Changing a minibinder against a stable fly MD-2-related protein

The target is the MD-2-related lipid-recognition domain-containing protein from Stomoxys calcitrans.

Target sequence: MQQLTIFKTLLIFLFVIQENSCRQLKMKQLECLTYDPEYAKFDLCELDTSLRNNPTLSIAIRLLTIPVTNINLRVEFGLLGSSPPIIVLNNSWDGCAFLKSRKSNKVFGRLYRYIAPYTNLNHSCPINHDVIIKNLTVAEGGSALAMLGGEFVAKVYAASDGKTRISIKVTSSY

Starting binder: MSEQERLKRFVESLVREYPSDSPDKEIARRLLRVLEVFNFEDDEFMLEIYRKIAEELEERLKQ

Predicted complex (target, then binder):
């Protein structure tokens, strides 16, 4: 009986590992909004789902008011499987301070690591160019998040000079 | 007792207290399963995520 329990636990673990080692987070919906078209516009806001298990995200933000010298980022992350959704992050921090010292925020630093290879936003403020994310994919599967299941939403609001300028929302599932 | 073990016991109580027809009970069960299967003792970020889920579930139960 103890041997059977250990065997069942091992089988569940191996099943989870195999499924998650081949799974990626499936981005399902992308929404880009501008609240101030004179400040910023989206030249590109695309989610490519032609590879069912490897969607990619591309965003181009045209900055019409430069230089950008201050950024407040607010990130919301939550689960959509309940009503209302369960919000597990709703945090703000100084984007320019983060770009100057990537270790200044451990939470955003961990999230930024997944975006960093795909973006030209890799230097400190001021920002004098369009902001690009190209063909972002999440290569690492979260085996624990896959077991938690359901749909997830991430929304980023970027504010400058005390006004929210844009938001980007991604809905995903495993 | 570790932070993960405290969180696991907290989620266990939520699973017991939620009505069986609540969609949020299923979220609590899945969270408990995650805490039983995976080790997050050195992963403060993920423990914070799971703690916030559990805290929201408790808040909803009290309503």
């Amino acid at each position: 009986m103890q041997q059977l329990t250990i065997f069942k636990t091992l089988l569940i673990f191996l099943f989870v590992i195999q499924e998650n080692s081949c799974r990626q987070l499936k981005m399902k919906q992308l929404e880009c909004l501008t609240y101030d078209p004179e400040y910023a516009k989206f030249d590109l806001c695309e989610l490519d789902t032609s590879l069912r298990n490897n969607p990619t995200l591309s965003i181009a933000i045209r900055l019409l008011t430069i230089p950008v010298t201050n950024i407040n980022l607010r990130v919301e992350f939550g689960l959509l499987g309940s009503s209302p959704p369960i919000i597990v992050l709703n945090n703000s921090w100084d984007g320019c301070a983060f770009l100057k010292s990537r270790k200044s925020n451990k939470v955003f630093g961990r999230l930024y690591r997944y975006i960093a290879p795909y973006t030209n936003l890799n230097h400190s403020c001021p920002i004098n160019h369009d902001v690009i994310i190209k063909n972002l994919t999440v290569a690492e599967g979260g085996s624990a998040l896959a077991m938690l299941g359901g749909e997830f939403v991430a929304k980023v609001y970027a504010a400058s000079d005390g006004k929210t300028r844009i938001s980007i929302k991604v809905t995903s599932s495993y | 007792m570790s932070e993960q073990e405290r969180l696991k016991r907290f989620v266990e109580s939520l699973v017991r207290e939620y009505p069986s027809d609540s969609p949020d009970k299923e979220i609590a069960r899945r969270l408990l399963r995650v805490l039983e299967v995976f080790n997050f003792e050195d992963d403060e970020f993920m423990l914070e995520i799971y703690r916030k889920i559990a805290e929201e579930l408790e808040e909803r139960l009290k309503q």

All structures and binding effects here are predictions from computer-built interfaces, not measurements.

The first mutant combines Y50->L and E56->D. Binder Y50 grazes target A144, L145 and L148, while E56 rests against target I86. Predicted affinity is about level with the starting design, which remains the baseline. L50 only brushes L148 and D56 still meets I86. Binder D43 gains a hydrogen bond to target Y114, but R60 loses one to the backbone of target P85, so gains and losses may cancel.

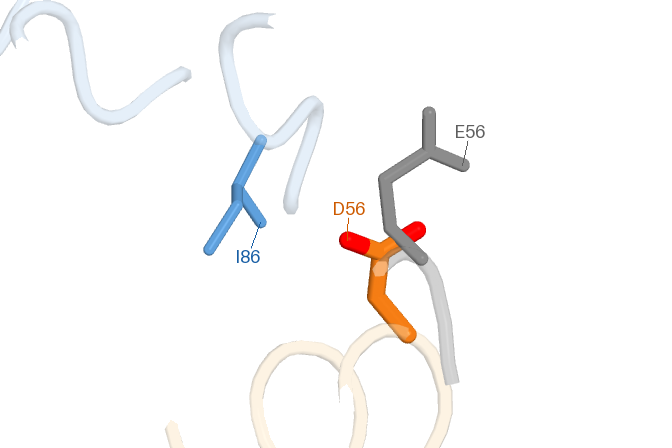
E56->D beside target I86, with the old side chain gray, the new one orange and the target blue. Here and below, any dashes link polar atoms that lie close in one sampled model; only those that persist from model to model count as bonds in the text.

R9->E reverses a charge in the binder's first helix, where R9 has no lasting target contact. The modelled outcome is no real change. E9 makes no steady contact either, which probably explains it.

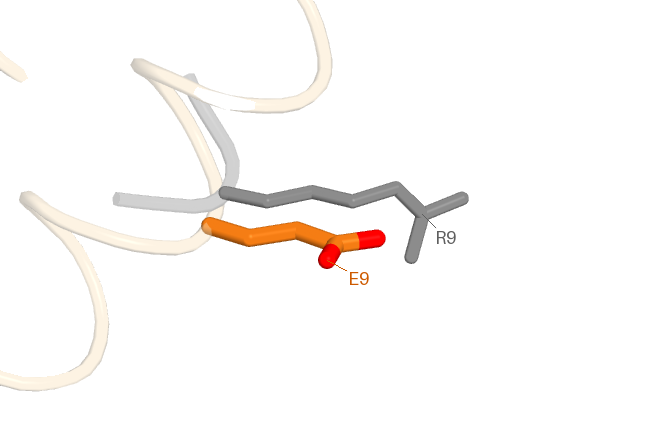
R9->E, with no target residue close enough to draw.

E56->I replaces the third-helix glutamate lying against target I86. This seems to enhance predicted affinity, and becomes the baseline. I56 packs on the same residue, and binder D24 gains a hydrogen bond to target S82. A hydrocarbon side chain likely suits the nonpolar I86 better than either acid does.

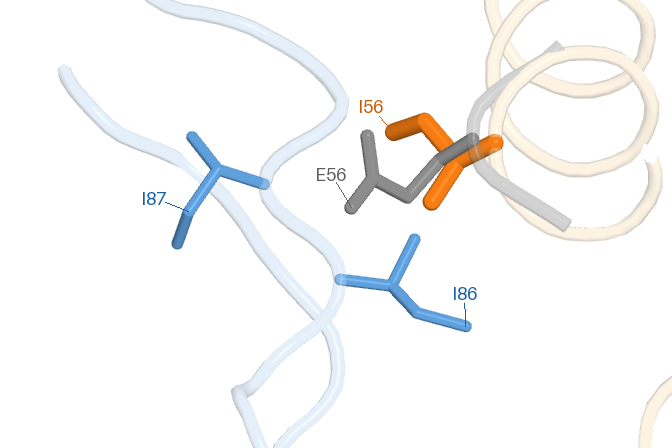
E56->I near target I86 and I87.

I53->A trims a binder side chain that packs against target L79 and V88. The mutant is expected to match the baseline and is not kept. A53 only skims target I86 and V88, while binder I27 picks up target S82. Bulk at 53 appears dispensable.

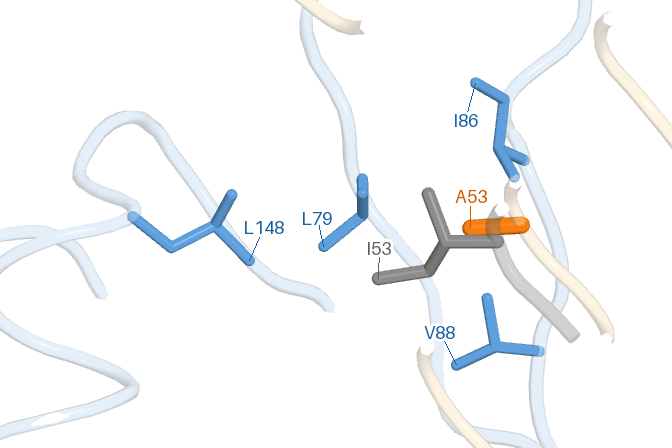
I53->A among target L79, I86, V88 and L148.

R60->V replaces an arginine that hydrogen-bonds to target S82 and the backbone of P84 and P85, and also leans on P84. The result is a large predicted loss. No reliable pose emerges, so the new contacts are unknown, but valine has neither the reach nor the donor groups to hold that loop as arginine does.

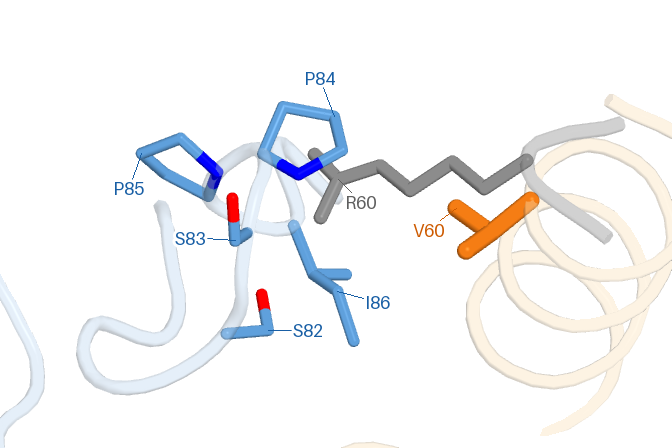
R60->V by target S82, S83, P84, P85 and I86.

The next mutant pairs F40->L with I53->A. Binder F40 sits in a loop against target A144, and I53 against target L79 and V88. The pair seems to improve predicted binding, and both changes enter the baseline. Both new side chains touch the target only lightly. Binder R30 trades packing on target L148 for hydrogen bonds to the backbone of L148 and G149, and binder L31 now packs on L148. Smaller side chains may let the binder settle differently. Since I53->A alone is neutral, F40->L probably contributes, though it may need its partner.

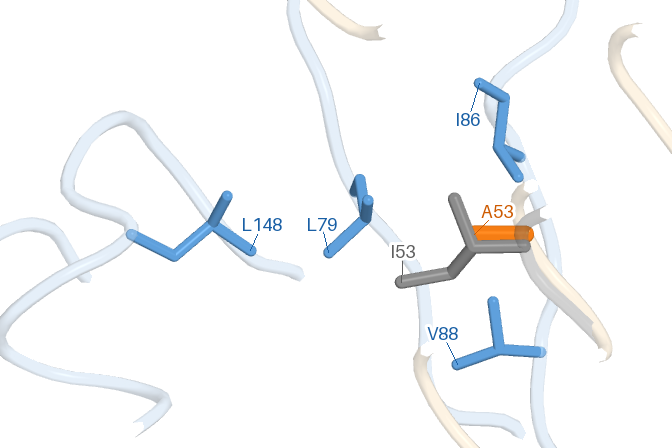
I53->A, one of the paired changes, near target L79, I86, V88 and L148.

Y50->F removes a hydroxyl. In this baseline, binder Y50 hydrogen-bonds to the backbone of target A144 and packs against A144 and L148. Computed affinity holds level, and tyrosine stays. F50 retains L148 while binder V34 gains A144, so the hydrogen bond looks optional.

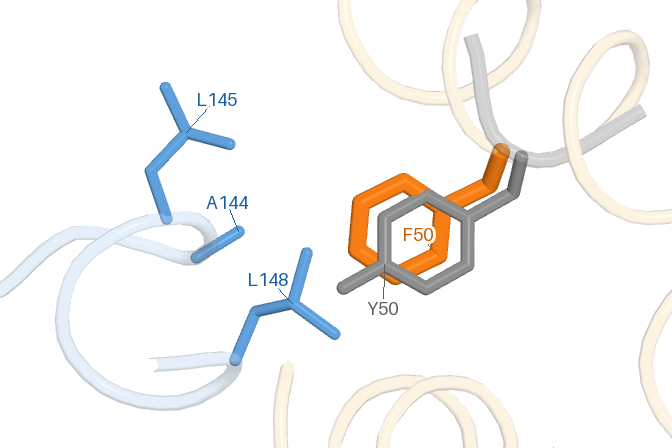
Y50->F beside target A144, L145 and L148.

I49->L moves the branch point of a binder side chain resting on target V88. The prediction is no appreciable change, and the baseline stands. Leucine covers V88 too, presumably offering a similar greasy surface.

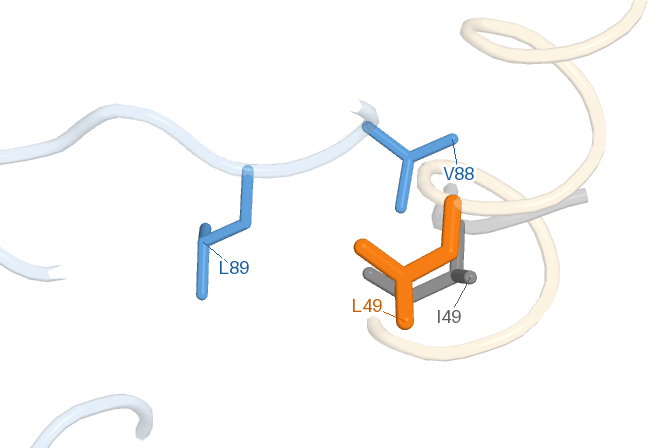
I49->L near target V88 and L89.

A53->P alters the middle of the third helix, where alanine brushes target L79, I86 and V88. This appears to cut predicted affinity sharply. P53 packs against all three, but binder R30 loses both its bonds to the target backbone. With isoleucine and alanine both tolerated, the likely problem is proline distorting the helix.

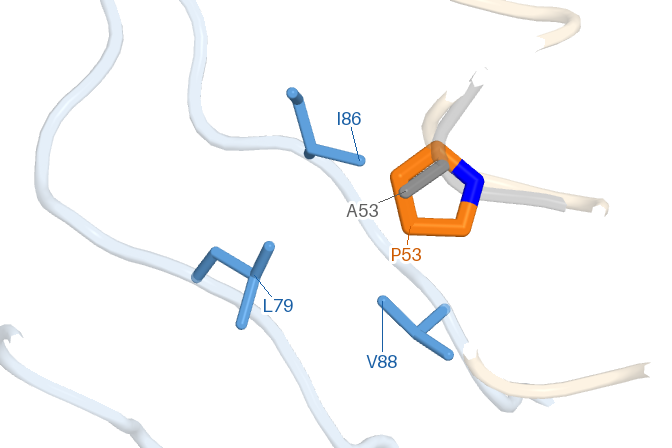
A53->P facing target L79, I86 and V88.

V34->S changes a second-helix residue packed against target M147 and L148. The binder is expected to lose affinity relative to the baseline. S34 keeps only M147, and binder R30 loses its bond to target G149. A small polar side chain is probably poor cover for this hydrophobic patch.

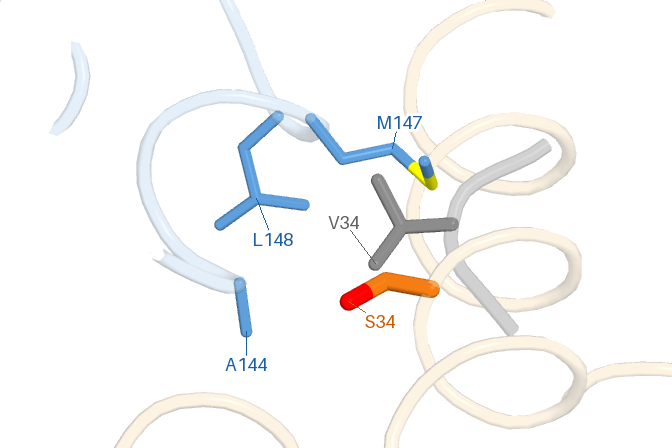
V34->S near target A144, M147 and L148.

L31->V shortens another binder side chain on target L148. The modelled outcome is a steep drop. V31 hardly reaches L148, both bonds from binder R30 to the target backbone disappear, and binder M46 leaves target A144. Leucine's length seems to help seat this whole region.

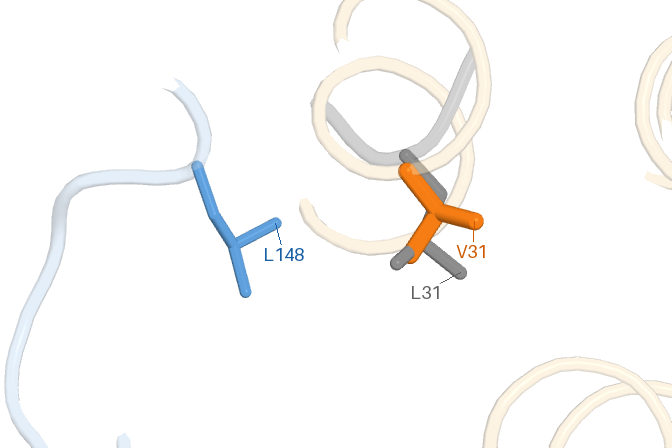
L31->V opposite target L148.

E12->K flips a first-helix charge that has no steady partner on the target. It seems to leave predicted affinity intact and is not adopted. K12 finds no partner either, so the charge likely matters little.

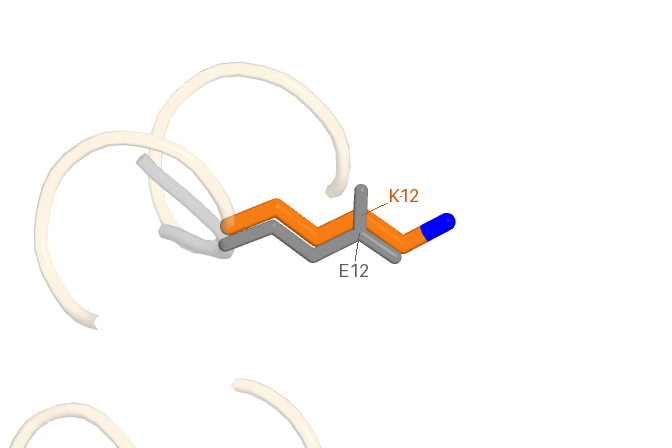
E12->K, with no target residue near enough to show.

F45->M replaces a binder ring lying against target V107 and R110. The mutant is predicted to be on a par with the baseline, so F45 stays. Methionine keeps both contacts and binder I49 adds target L89, suggesting that nonpolar bulk is enough without a ring.

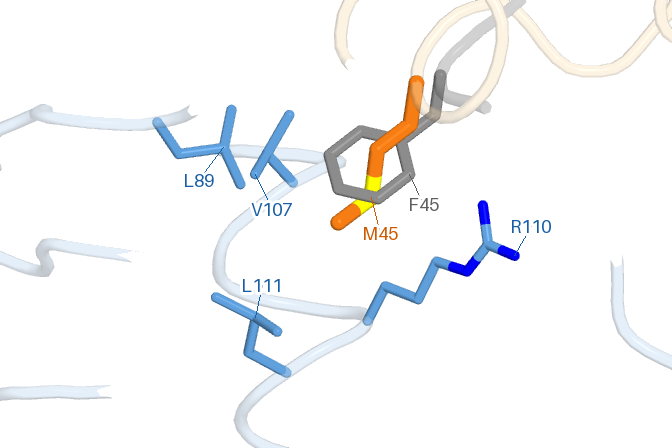
F45->M among target L89, V107, R110 and L111.

F38->M makes the same swap in the binder loop, where F38 contacts target S143, A144 and M147. The computed outcome is an improvement, and M38 joins the baseline. It touches the same three residues, so the contacts do not explain the gain. A flexible chain may simply fit this helix surface better.

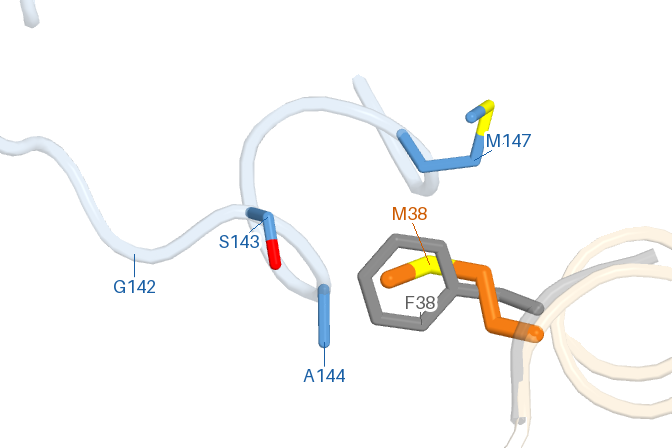
F38->M beside target G142, S143, A144 and M147.

E44->P and I49->L come together next. Binder E44, at the start of the third helix, has no stable target contact, and I49 rests on target V88. The pair seems to weaken predicted binding greatly. The pose shifts: L49 touches target F77 as well as V88, binder R30 bonds to the backbone of target L80 instead of L148, and binder D24 and I27 lose target S82 and I86, respectively. P44 still has no steady contact. Because I49->L alone is neutral on an earlier baseline, suspicion falls on the proline or the combination.

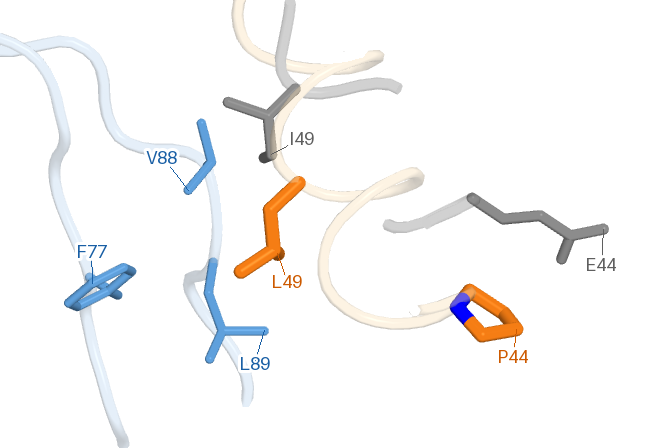
I49->L and E44->P, with the old binder laid onto the new pose and target F77, V88 and L89 drawn.

Y50->F returns, now with M38 present and the tyrosine still bonded to the backbone of target A144 and packed on A144 and L148. Expected affinity matches the baseline, which is retained. F50 keeps both packing contacts, again suggesting the hydroxyl is expendable.

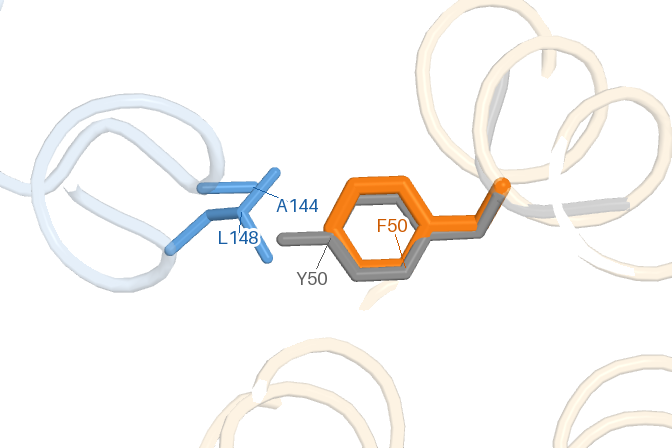
Y50->F against target A144 and L148.

R30->I replaces the binder arginine that hydrogen-bonds to the backbone of target L148 and G149. The predicted result is a heavy loss, with no trustworthy pose to inspect. Isoleucine cannot donate those bonds, which plausibly anchor the binder at the end of the target helix.

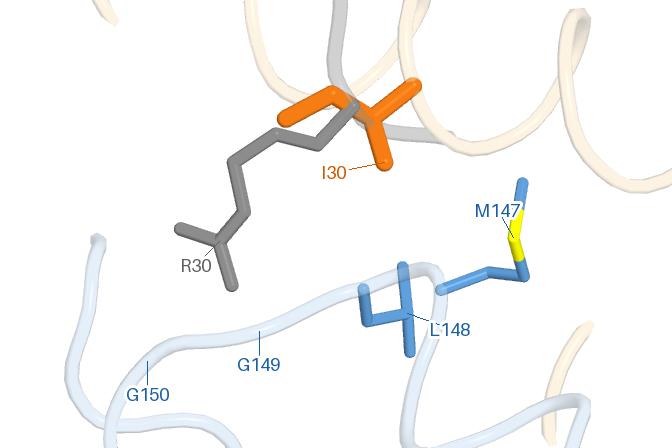
R30->I near target M147, L148, G149 and G150.

The best design overall carries F38->M, F40->L, I53->A and E56->I. It is predicted to bind far better than the start, with a confidently modelled interface.

Final binder: MSEQERLKRFVESLVREYPSDSPDKEIARRLLRVLEVMNLEDDEFMLEIYRKAAEILEERLKQ

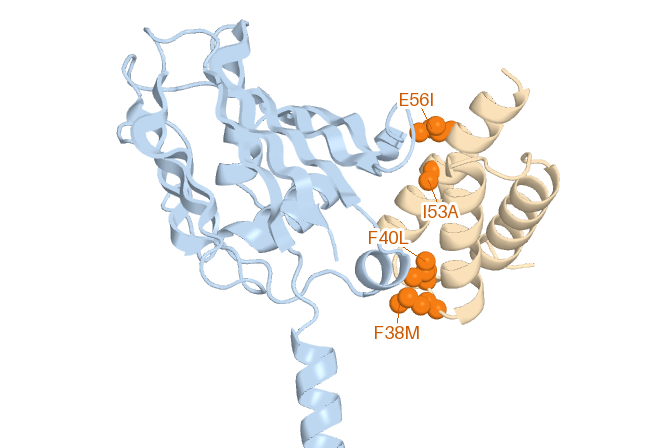
The final complex, with the target pale blue, the binder pale orange and the side chains that differ from the start as orange spheres.

For this target, the predictions favor hydrophobic packing held by two arginines. Binder R30 reaches the backbone of target L148 and G149, and R60 reaches the loop from S82 to P85. Both positions appear to need a long hydrogen-bond donor. On the target helix spanning S143 to L148, the preferred binder residues are leucine at 31, valine at 34, methionine at 38 and leucine at 40, the last tested only together with A53. On the target strand, isoleucine at binder 56 beats an acid against I86.

Binder 45, 49 and 50 accept similar nonpolar side chains, 53 can be small, and 9 and 12 tolerate charge reversal. Binder D43's salt bridge to target R110 and the packing from M46 and L57 appear in both the starting and final models, but are untested. The predictions argue against short hydrophobic replacements for either arginine, a shorter side chain at 31, a small polar one at 34, and proline at 53 or possibly 44.